# Side-chain replacements in a minibinder against a maleylpyruvate isomerase metal-binding domain protein

The target is a Micrococcales protein containing a mycothiol-dependent maleylpyruvate isomerase metal-binding domain, and the binder is a 90-residue miniprotein.

Target sequence: MSDELLLTQLASEREHARHAVDGLTEAEMNAPLVPSGWTITRLLNHLAFDGEMFWISAVLGGDPEAIAELHNGWASRPMPGAEAVNIYRHQIRRSNRILAKVDLDDPPS

Starting binder sequence: MSLFSKFKKAFKRFIKKESPDSDEGIIKLIERLLERAESIEKKGDDDSEKSKKELEKLSDDAAEEAEKVPGKASSLLDSLSFFFRILISN

The site is mostly helical. On the target, F54, W55, I56, A58, V59 and L60 form a hydrophobic patch, with I67 and L70 to one side and L6 and L10 to the other. Polar target residues, including Q9, E13, H46, D50 and H71, lie alongside. The starting binder meets this surface mainly through helices 1 and 4.

All structures here are computed, and every outcome reflects a prediction rather than a measured affinity. Each mutant is made from the best design so far and compared with it.

## S79L

Binder S79, in helix 4, lies against target D50 and hydrogen bonds to the backbone of target D50 and G51. With leucine here, predicted binding is greatly reduced.

The mutant has no reliable pose, so its contacts cannot be read. Leucine is larger and has no hydroxyl, which probably suits a close, polar approach to the target poorly. S79 stays.

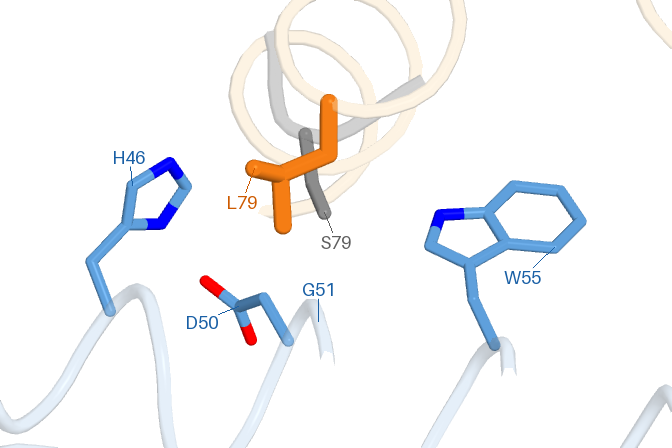
S79L beside target H46, D50, G51 and W55, with the old side chain in gray, the new one in orange and target residues in blue. Throughout, dashed lines are the polar contacts of just the one model drawn; only those that persist from model to model count as bonds in the text.

## F83N

Binder F83, one turn further along helix 4, rests on target G51, W55 and I56. Replacing it with asparagine sharply reduces predicted binding.

Again the complex cannot be modelled with confidence. Glycine leaves room on a helix surface for a large neighbor, and a phenyl ring can cover that spot while reaching the adjacent hydrophobic side chains. A small amide likely leaves it poorly filled, and F83 is retained.

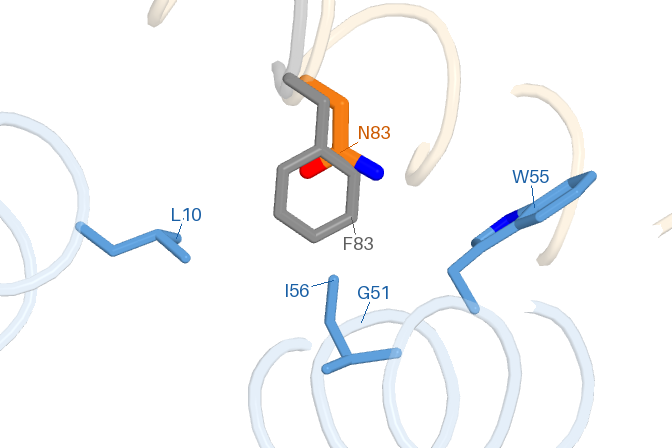
F83N with target L10, G51, W55 and I56.

## F14L/K72P/L87I

In helix 1, binder F14 contacts target F54, A58, V59 and L70. In helix 4, K72 only grazes target W74, and L87 touches target L6. Predicted binding is much reduced when all three are replaced.

No dependable pose emerges. Leucine offers less surface than phenylalanine, proline can disturb a helix, and isoleucine branches closer to the backbone than leucine. Any of these could matter, and none is carried forward.

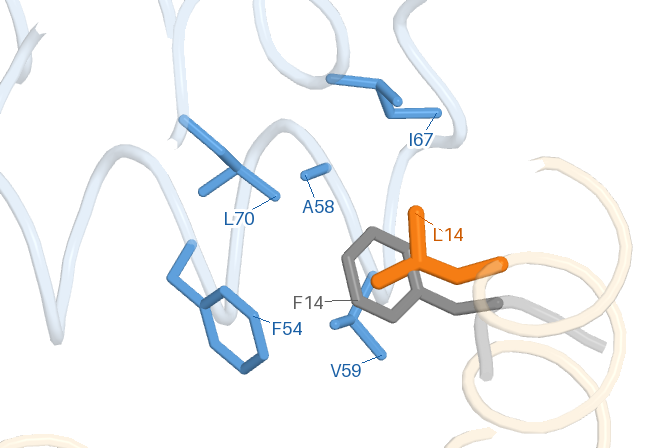
F14L among target F54, A58, V59, I67 and L70.

## L80M

Binder L80, in helix 4, leans on target W55. Methionine, similar in size but unbranched, reduces predicted binding.

M80 still touches W55, but its neighbors change. Binder S79 trades its hydrogen bonds to the backbone of target D50 and G51 for one to W55, and binder F83 loses target I56. Leucine's shape may help seat this stretch of helix, so it remains.

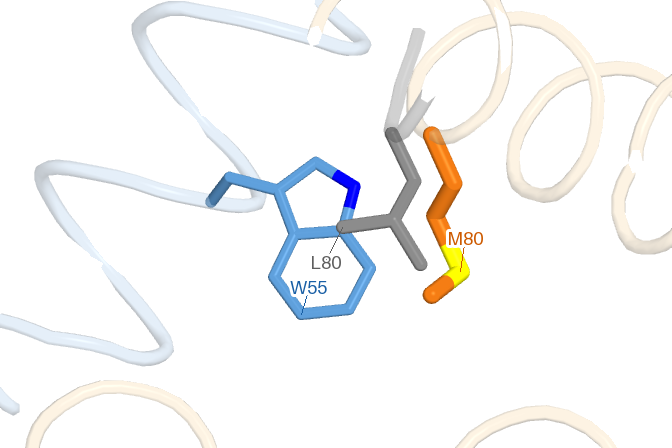
L80M next to target W55.

## F7L/E41Y/S75Q

Binder F7, in helix 1, touches target W55 and L60. E41, in helix 2, has no consistent contact, and S75, in helix 4, hydrogen bonds to target D50. Together, the replacements improve predicted binding.

The binder settles into a shifted pose. Its L7 covers target W55, V59 and L60, and Y41 reaches target L5 and L6, while Q75 makes no lasting contact. Binder L3 picks up target D3, and binder F4 picks up target L6. In exchange, binder I30 leaves W55, and binder L76 loses its contact with D50 and its backbone hydrogen bond to W55.

Wider coverage of the target's first helix is a plausible reason, although no single replacement can take the credit. This mutant becomes the best design so far.

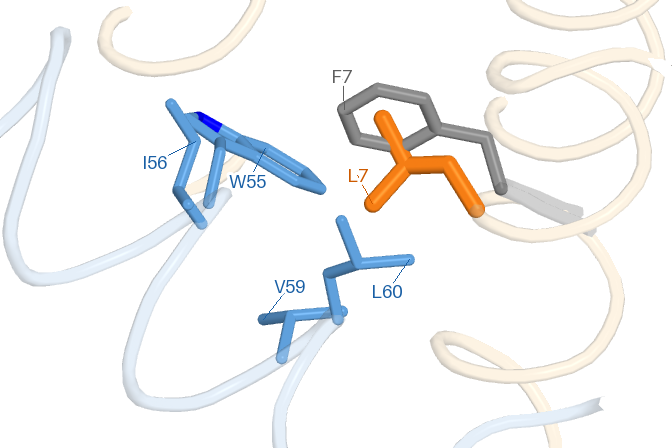
F7L with target W55, I56, V59 and L60.

## S19F

Binder S19 sits in the loop after helix 1, with no regular contact with the target. Predicted binding is reduced with phenylalanine in its place.

F19 does reach target H71, but binder L76 loses target W55. A new contact at the rim may not make up for looser packing in the center, or the loop may simply prefer a small polar residue. The replacement is dropped.

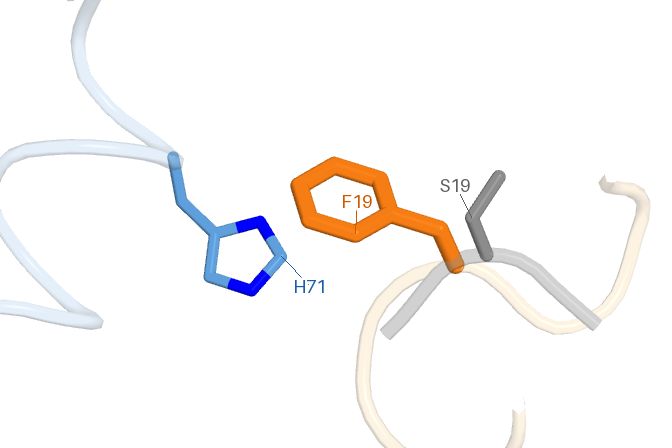
S19F near target H71.

## L3M/K72D/I86L

Binder L3, at the start of helix 1, lies against target D3, L6, L7 and L60, and its backbone hydrogen bonds to D3. In helix 4, K72 has no stable contact, and I86 touches target E13 and L47. The combination greatly reduces predicted binding.

M3 keeps D3 and L6 but loses the target's L7 and L60. L86 keeps the same partners, and D72 still has none. Elsewhere, binder F14 loses target L70, binder F82 loses target D50, and binder S79 touches D50 without hydrogen bonding to it. The loosening is widespread and cannot be traced to one replacement, and all three are discarded.

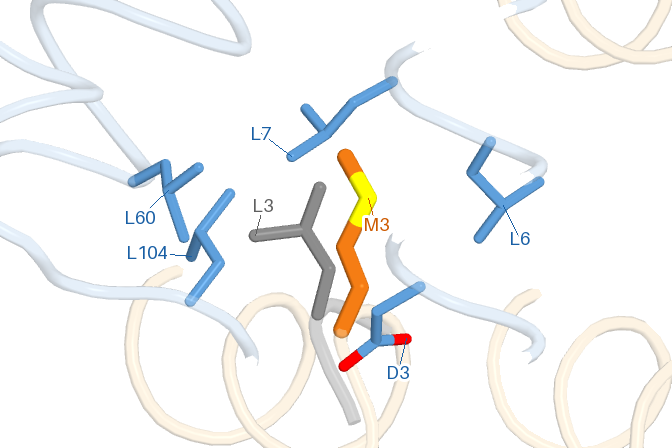
L3M with target D3, L6, L7, L60 and L104.

## L7V/L76P

Binder L7 spans target W55, V59 and L60, while binder L76, in helix 4, meets target F54 and W55. With valine and proline at these positions, predicted binding is far lower.

The model gives no trustworthy pose. Valine shortens the reach from helix 1, and proline removes a backbone NH from helix 4. Either could weaken the packing around W55, and both leucines stay.

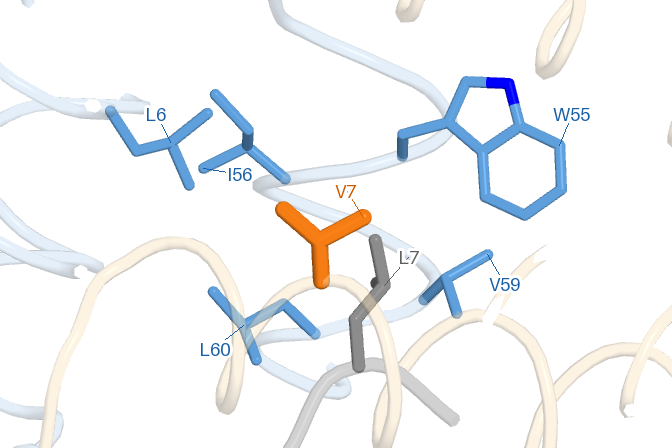
L7V, laid onto the earlier design's pose, with target L6, W55, I56, V59 and L60.

## L80F

Binder L80 still has target W55 as its partner. Substituting phenylalanine puts an aromatic ring beside that tryptophan, and predicted binding is strongly reduced.

F80 touches W55, and binder F83 and L87 gain target G51 and L10, respectively. However, binder L76 loses W55, and binder S79 loses its hydrogen bonds to D50 and W55. As with methionine, the replacement keeps its own contact while unsettling its neighbors, which suggests that shape matters here as well as hydrophobicity. L80 is kept.

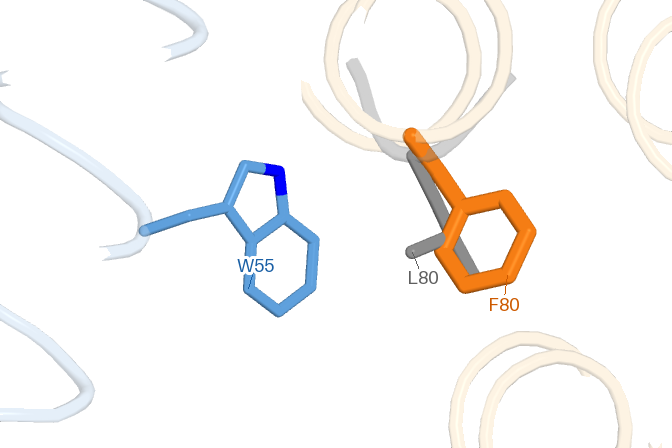
L80F against target W55.

## F4V/F14Y/L80E

Binder F4 touches target L6, F14 nestles among target F54, A58, V59, I67 and L70, and L80 rests on target W55. A large reduction in predicted binding follows the three replacements.

The placement of the binder is too uncertain to interpret. Valine removes bulk, tyrosine brings a hydroxyl into nonpolar surroundings, and glutamate puts a charge beside W55. Each is a possible cost, and none is adopted.

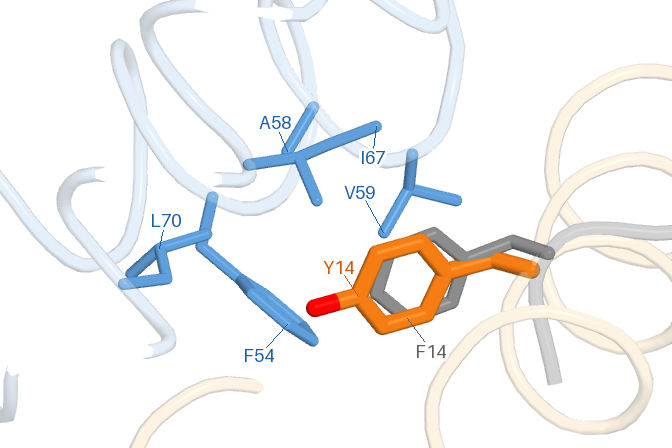
F14Y amid target F54, A58, V59, I67 and L70.

## L3F/K6R

Both positions are in helix 1. Binder L3 contacts target D3, L6, L7 and L60, and binder K6 lies against target V102 and D106. Predicted binding is improved by the pair.

F3 retains the backbone hydrogen bond to D3 and rests on L6 and L60. R6 keeps both of lysine's partners and adds a salt bridge to D106, while binder F83 gains target G51. Arginine's broad, charged tip pairs well with a carboxylate, and the phenyl ring may fit well between the target leucines. Their shares cannot be separated, and both enter the best design so far.

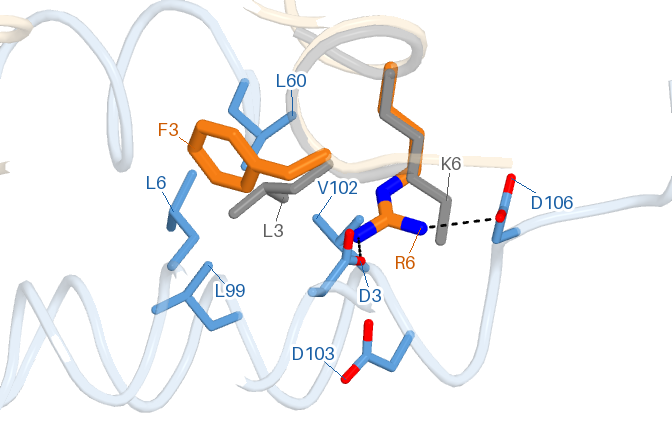
L3F and K6R with target D3, L6, L60, L99, V102, D103 and D106.

## D45W

Binder D45, in a loop after helix 2, makes no persistent contact with the target. Tryptophan here improves predicted binding.

W45 lies on target L5 and Q9, with no contacts lost elsewhere. Its large ring probably extends the coverage of the target's first helix that binder Y41 already provides. Unlike S19F, it adds surface without disturbing the center, and it is carried forward.

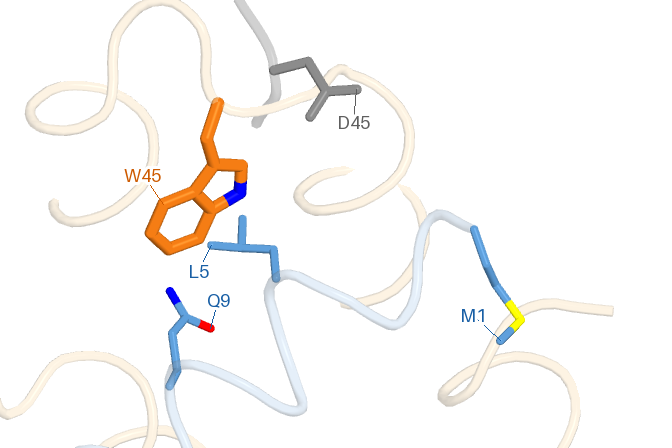
D45W beside target M1, L5 and Q9.

## R6E/F11L/S79N

Binder R6 touches target V102 and forms the salt bridge to D106. F11, in helix 1, covers target W55 and V59, and S79 hydrogen bonds to target D50 and W55. This mutant's predicted binding is greatly reduced.

No pose can be assigned confidently. Glutamate would face the like charge of D106, leucine is smaller than the ring it replaces, and asparagine, though polar, needs more room than serine. The causes remain entangled, and the mutant is set aside.

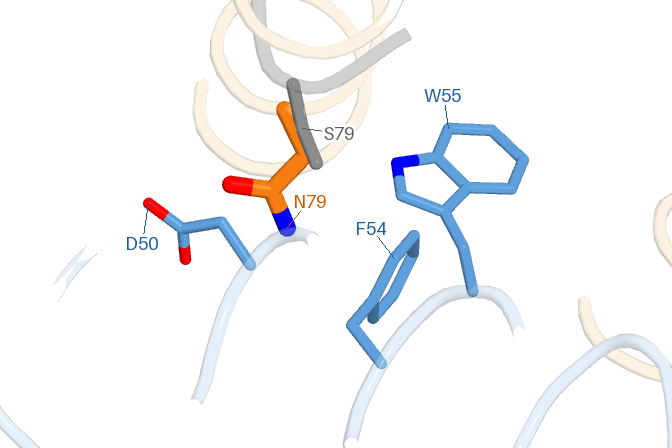
S79N with target D50, F54 and W55.

## F14I

Binder F14 contacts target F54, A58, V59, I67 and L70. Isoleucine keeps the position hydrophobic, yet predicted binding is severely reduced.

There is no convincing pose, and this time the replacement stands alone. A shorter, branched side chain probably cannot span the pocket as the flat ring does. The earlier mutants carrying leucine or tyrosine are consistent with a preference for phenylalanine, which stays.

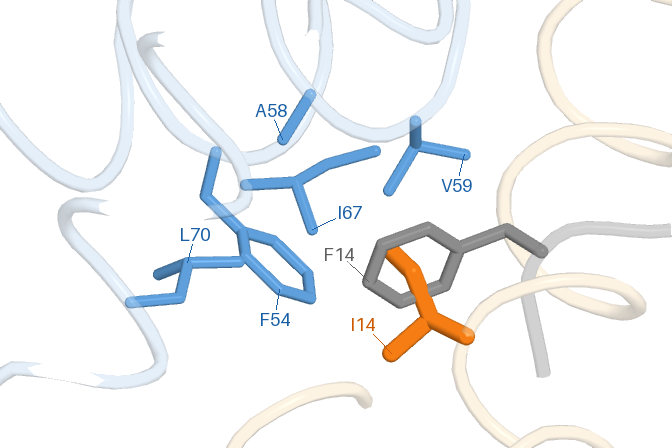
F14I, overlaid on the earlier design's pose, with target F54, A58, V59, I67 and L70.

## F3L/R6K/A10G

Binder F3 now touches target D3, L6, L60 and L99, R6 pairs with target D106, and A10 sits against target V59 and L60. Restoring the starting residues at 3 and 6 and placing glycine at 10 greatly reduces predicted binding.

Binder L3 does not reach L99, K6 trades the salt bridge for a hydrogen bond to the backbone of target D103, and G10 scarcely meets V59. Binder R13 gains hydrogen bonds to the backbone of V59 and L60, but binder F14 loses target I67 and F83 loses target G51. Beyond undoing an earlier gain, the mutant may suffer from glycine's missing methyl group and poor helix propensity. It is not kept.

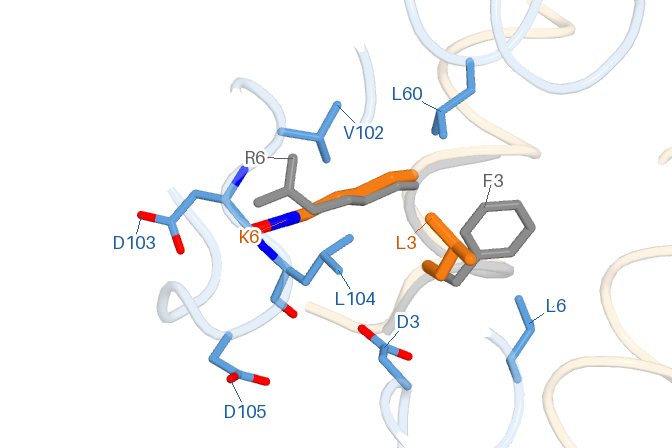
F3L and R6K with target D3, L6, L60, V102, D103, L104 and D105.

## M1P/W45K/S79K

The backbone of binder M1 hydrogen bonds to target D106, W45 covers target L5 and Q9, and S79 hydrogen bonds to target D50 and W55. Predicted binding is much reduced with these replacements.

P1 only brushes target S109, and K45 has no lasting partner. K79 forms a salt bridge with D50 and touches target F54 and W55, and binder F11 gains F54. Meanwhile, binder F4, R6 and L7 lose target L6, V102 and V59, respectively. The new salt bridge apparently cannot offset the lost tryptophan and looser helix 1, and lysine's bulk may itself be a cost. All three are dropped.

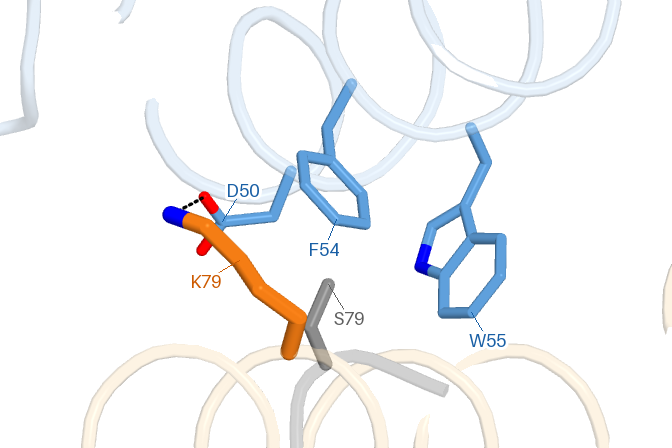
S79K with target D50, F54 and W55.

## F3W

Binder F3 lies against target D3, L6, L60 and L99. Enlarging it to tryptophan reduces predicted binding by a wide margin.

W3 keeps L6, L60 and the backbone hydrogen bond to D3, but not L99. Binder S79 gains packing against target D50, while binder F4 loses target L6 and R6 loses its packing against target V102 and D106. The larger ring probably displaces the start of helix 1, so F3 remains.

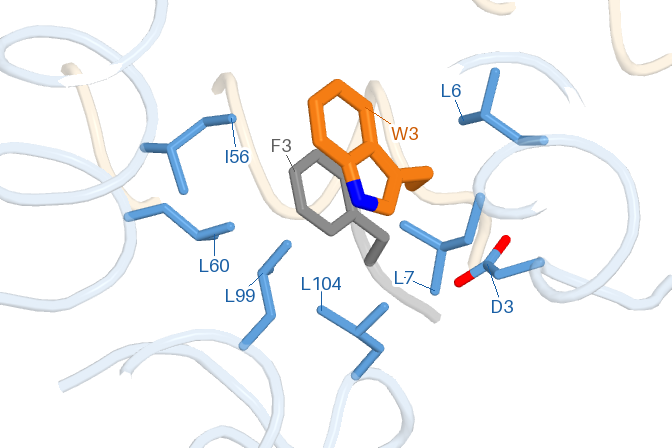
F3W among target D3, L6, L7, I56, L60, L99 and L104.

## S79D/L87R/N90F

Binder S79 hydrogen bonds to target D50 and W55. L87 touches target L6 and makes a backbone hydrogen bond to Q9, and the terminal N90 hydrogen bonds to target S12 and H16. Replacing all three leaves predicted binding greatly reduced.

The complex has no well-defined pose. Aspartate would be repelled by D50, arginine brings a charge to a leucine contact, and phenylalanine cannot make asparagine's side-chain hydrogen bonds. Any could contribute, and none is retained.

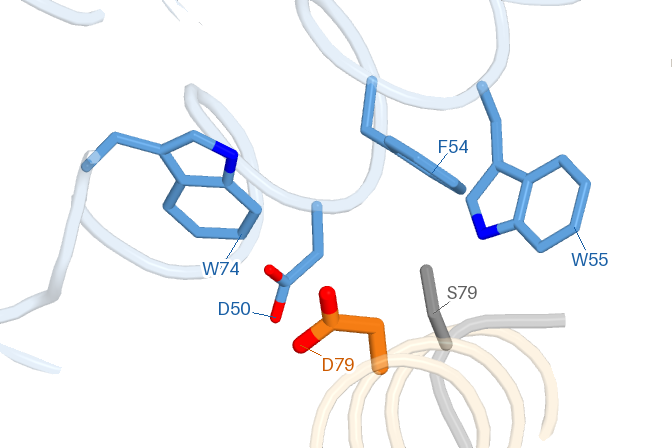
S79D with target D50, F54, W55 and W74.

## The final design

The best design overall is the one obtained with D45W, which carries L3F/K6R/F7L/E41Y/D45W/S75Q relative to the start. Its predicted binding is greatly improved over the starting binder, and its interface is modelled with confidence.

Final binder sequence: MSFFSRLKKAFKRFIKKESPDSDEGIIKLIERLLERAESIYKKGWDDSEKSKKELEKLSDDAAEEAEKVPGKASQLLDSLSFFFRILISN

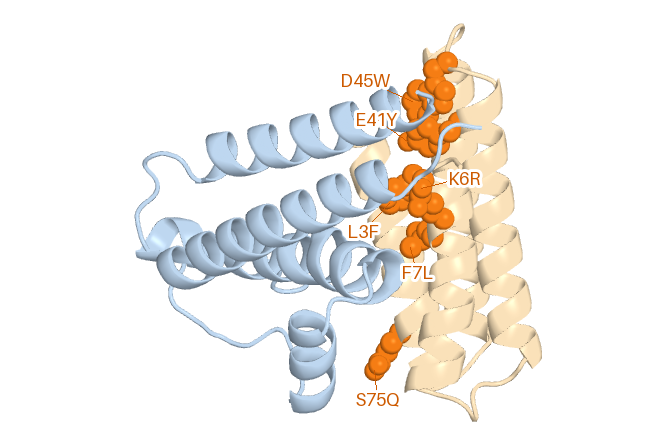
The whole final complex, with the target in pale blue, the binder in pale orange and side chains that differ from the start as orange spheres.

## What this target wants from a binder

The predictions favor closely fitted hydrophobic side chains around target W55 and its neighbors. Binder L7, A10, F11 and F14 supply them from helix 1, and L76, L80 and F83 from helix 4. Single replacements support phenylalanine at 14 and 83 and leucine at 80, while the evidence for the others comes from combined mutants. Beside target D50, they favor a small hydrogen-bonding serine at binder position 79. Every mutant that changes it does much worse, although only leucine is tested alone.

Around this center, the modelled gains come with broader coverage of the target's first helix and a salt bridge to its D106. Binder W45 on target L5 and Q9 is the one gain tied to a single replacement. Y41 beside it, F3 between target leucines and R6 opposite D106 all belong to favorable combinations.

The predictions argue against bulk or charge at binder position 79, smaller side chains at 14 and 83, methionine or phenylalanine at 80, tryptophan at 3 and phenylalanine at 19. Proline or glycine in the contacting helices appears only in unfavorable combinations and merits caution. Added contacts tend to help when the existing packing and hydrogen bonds stay in place.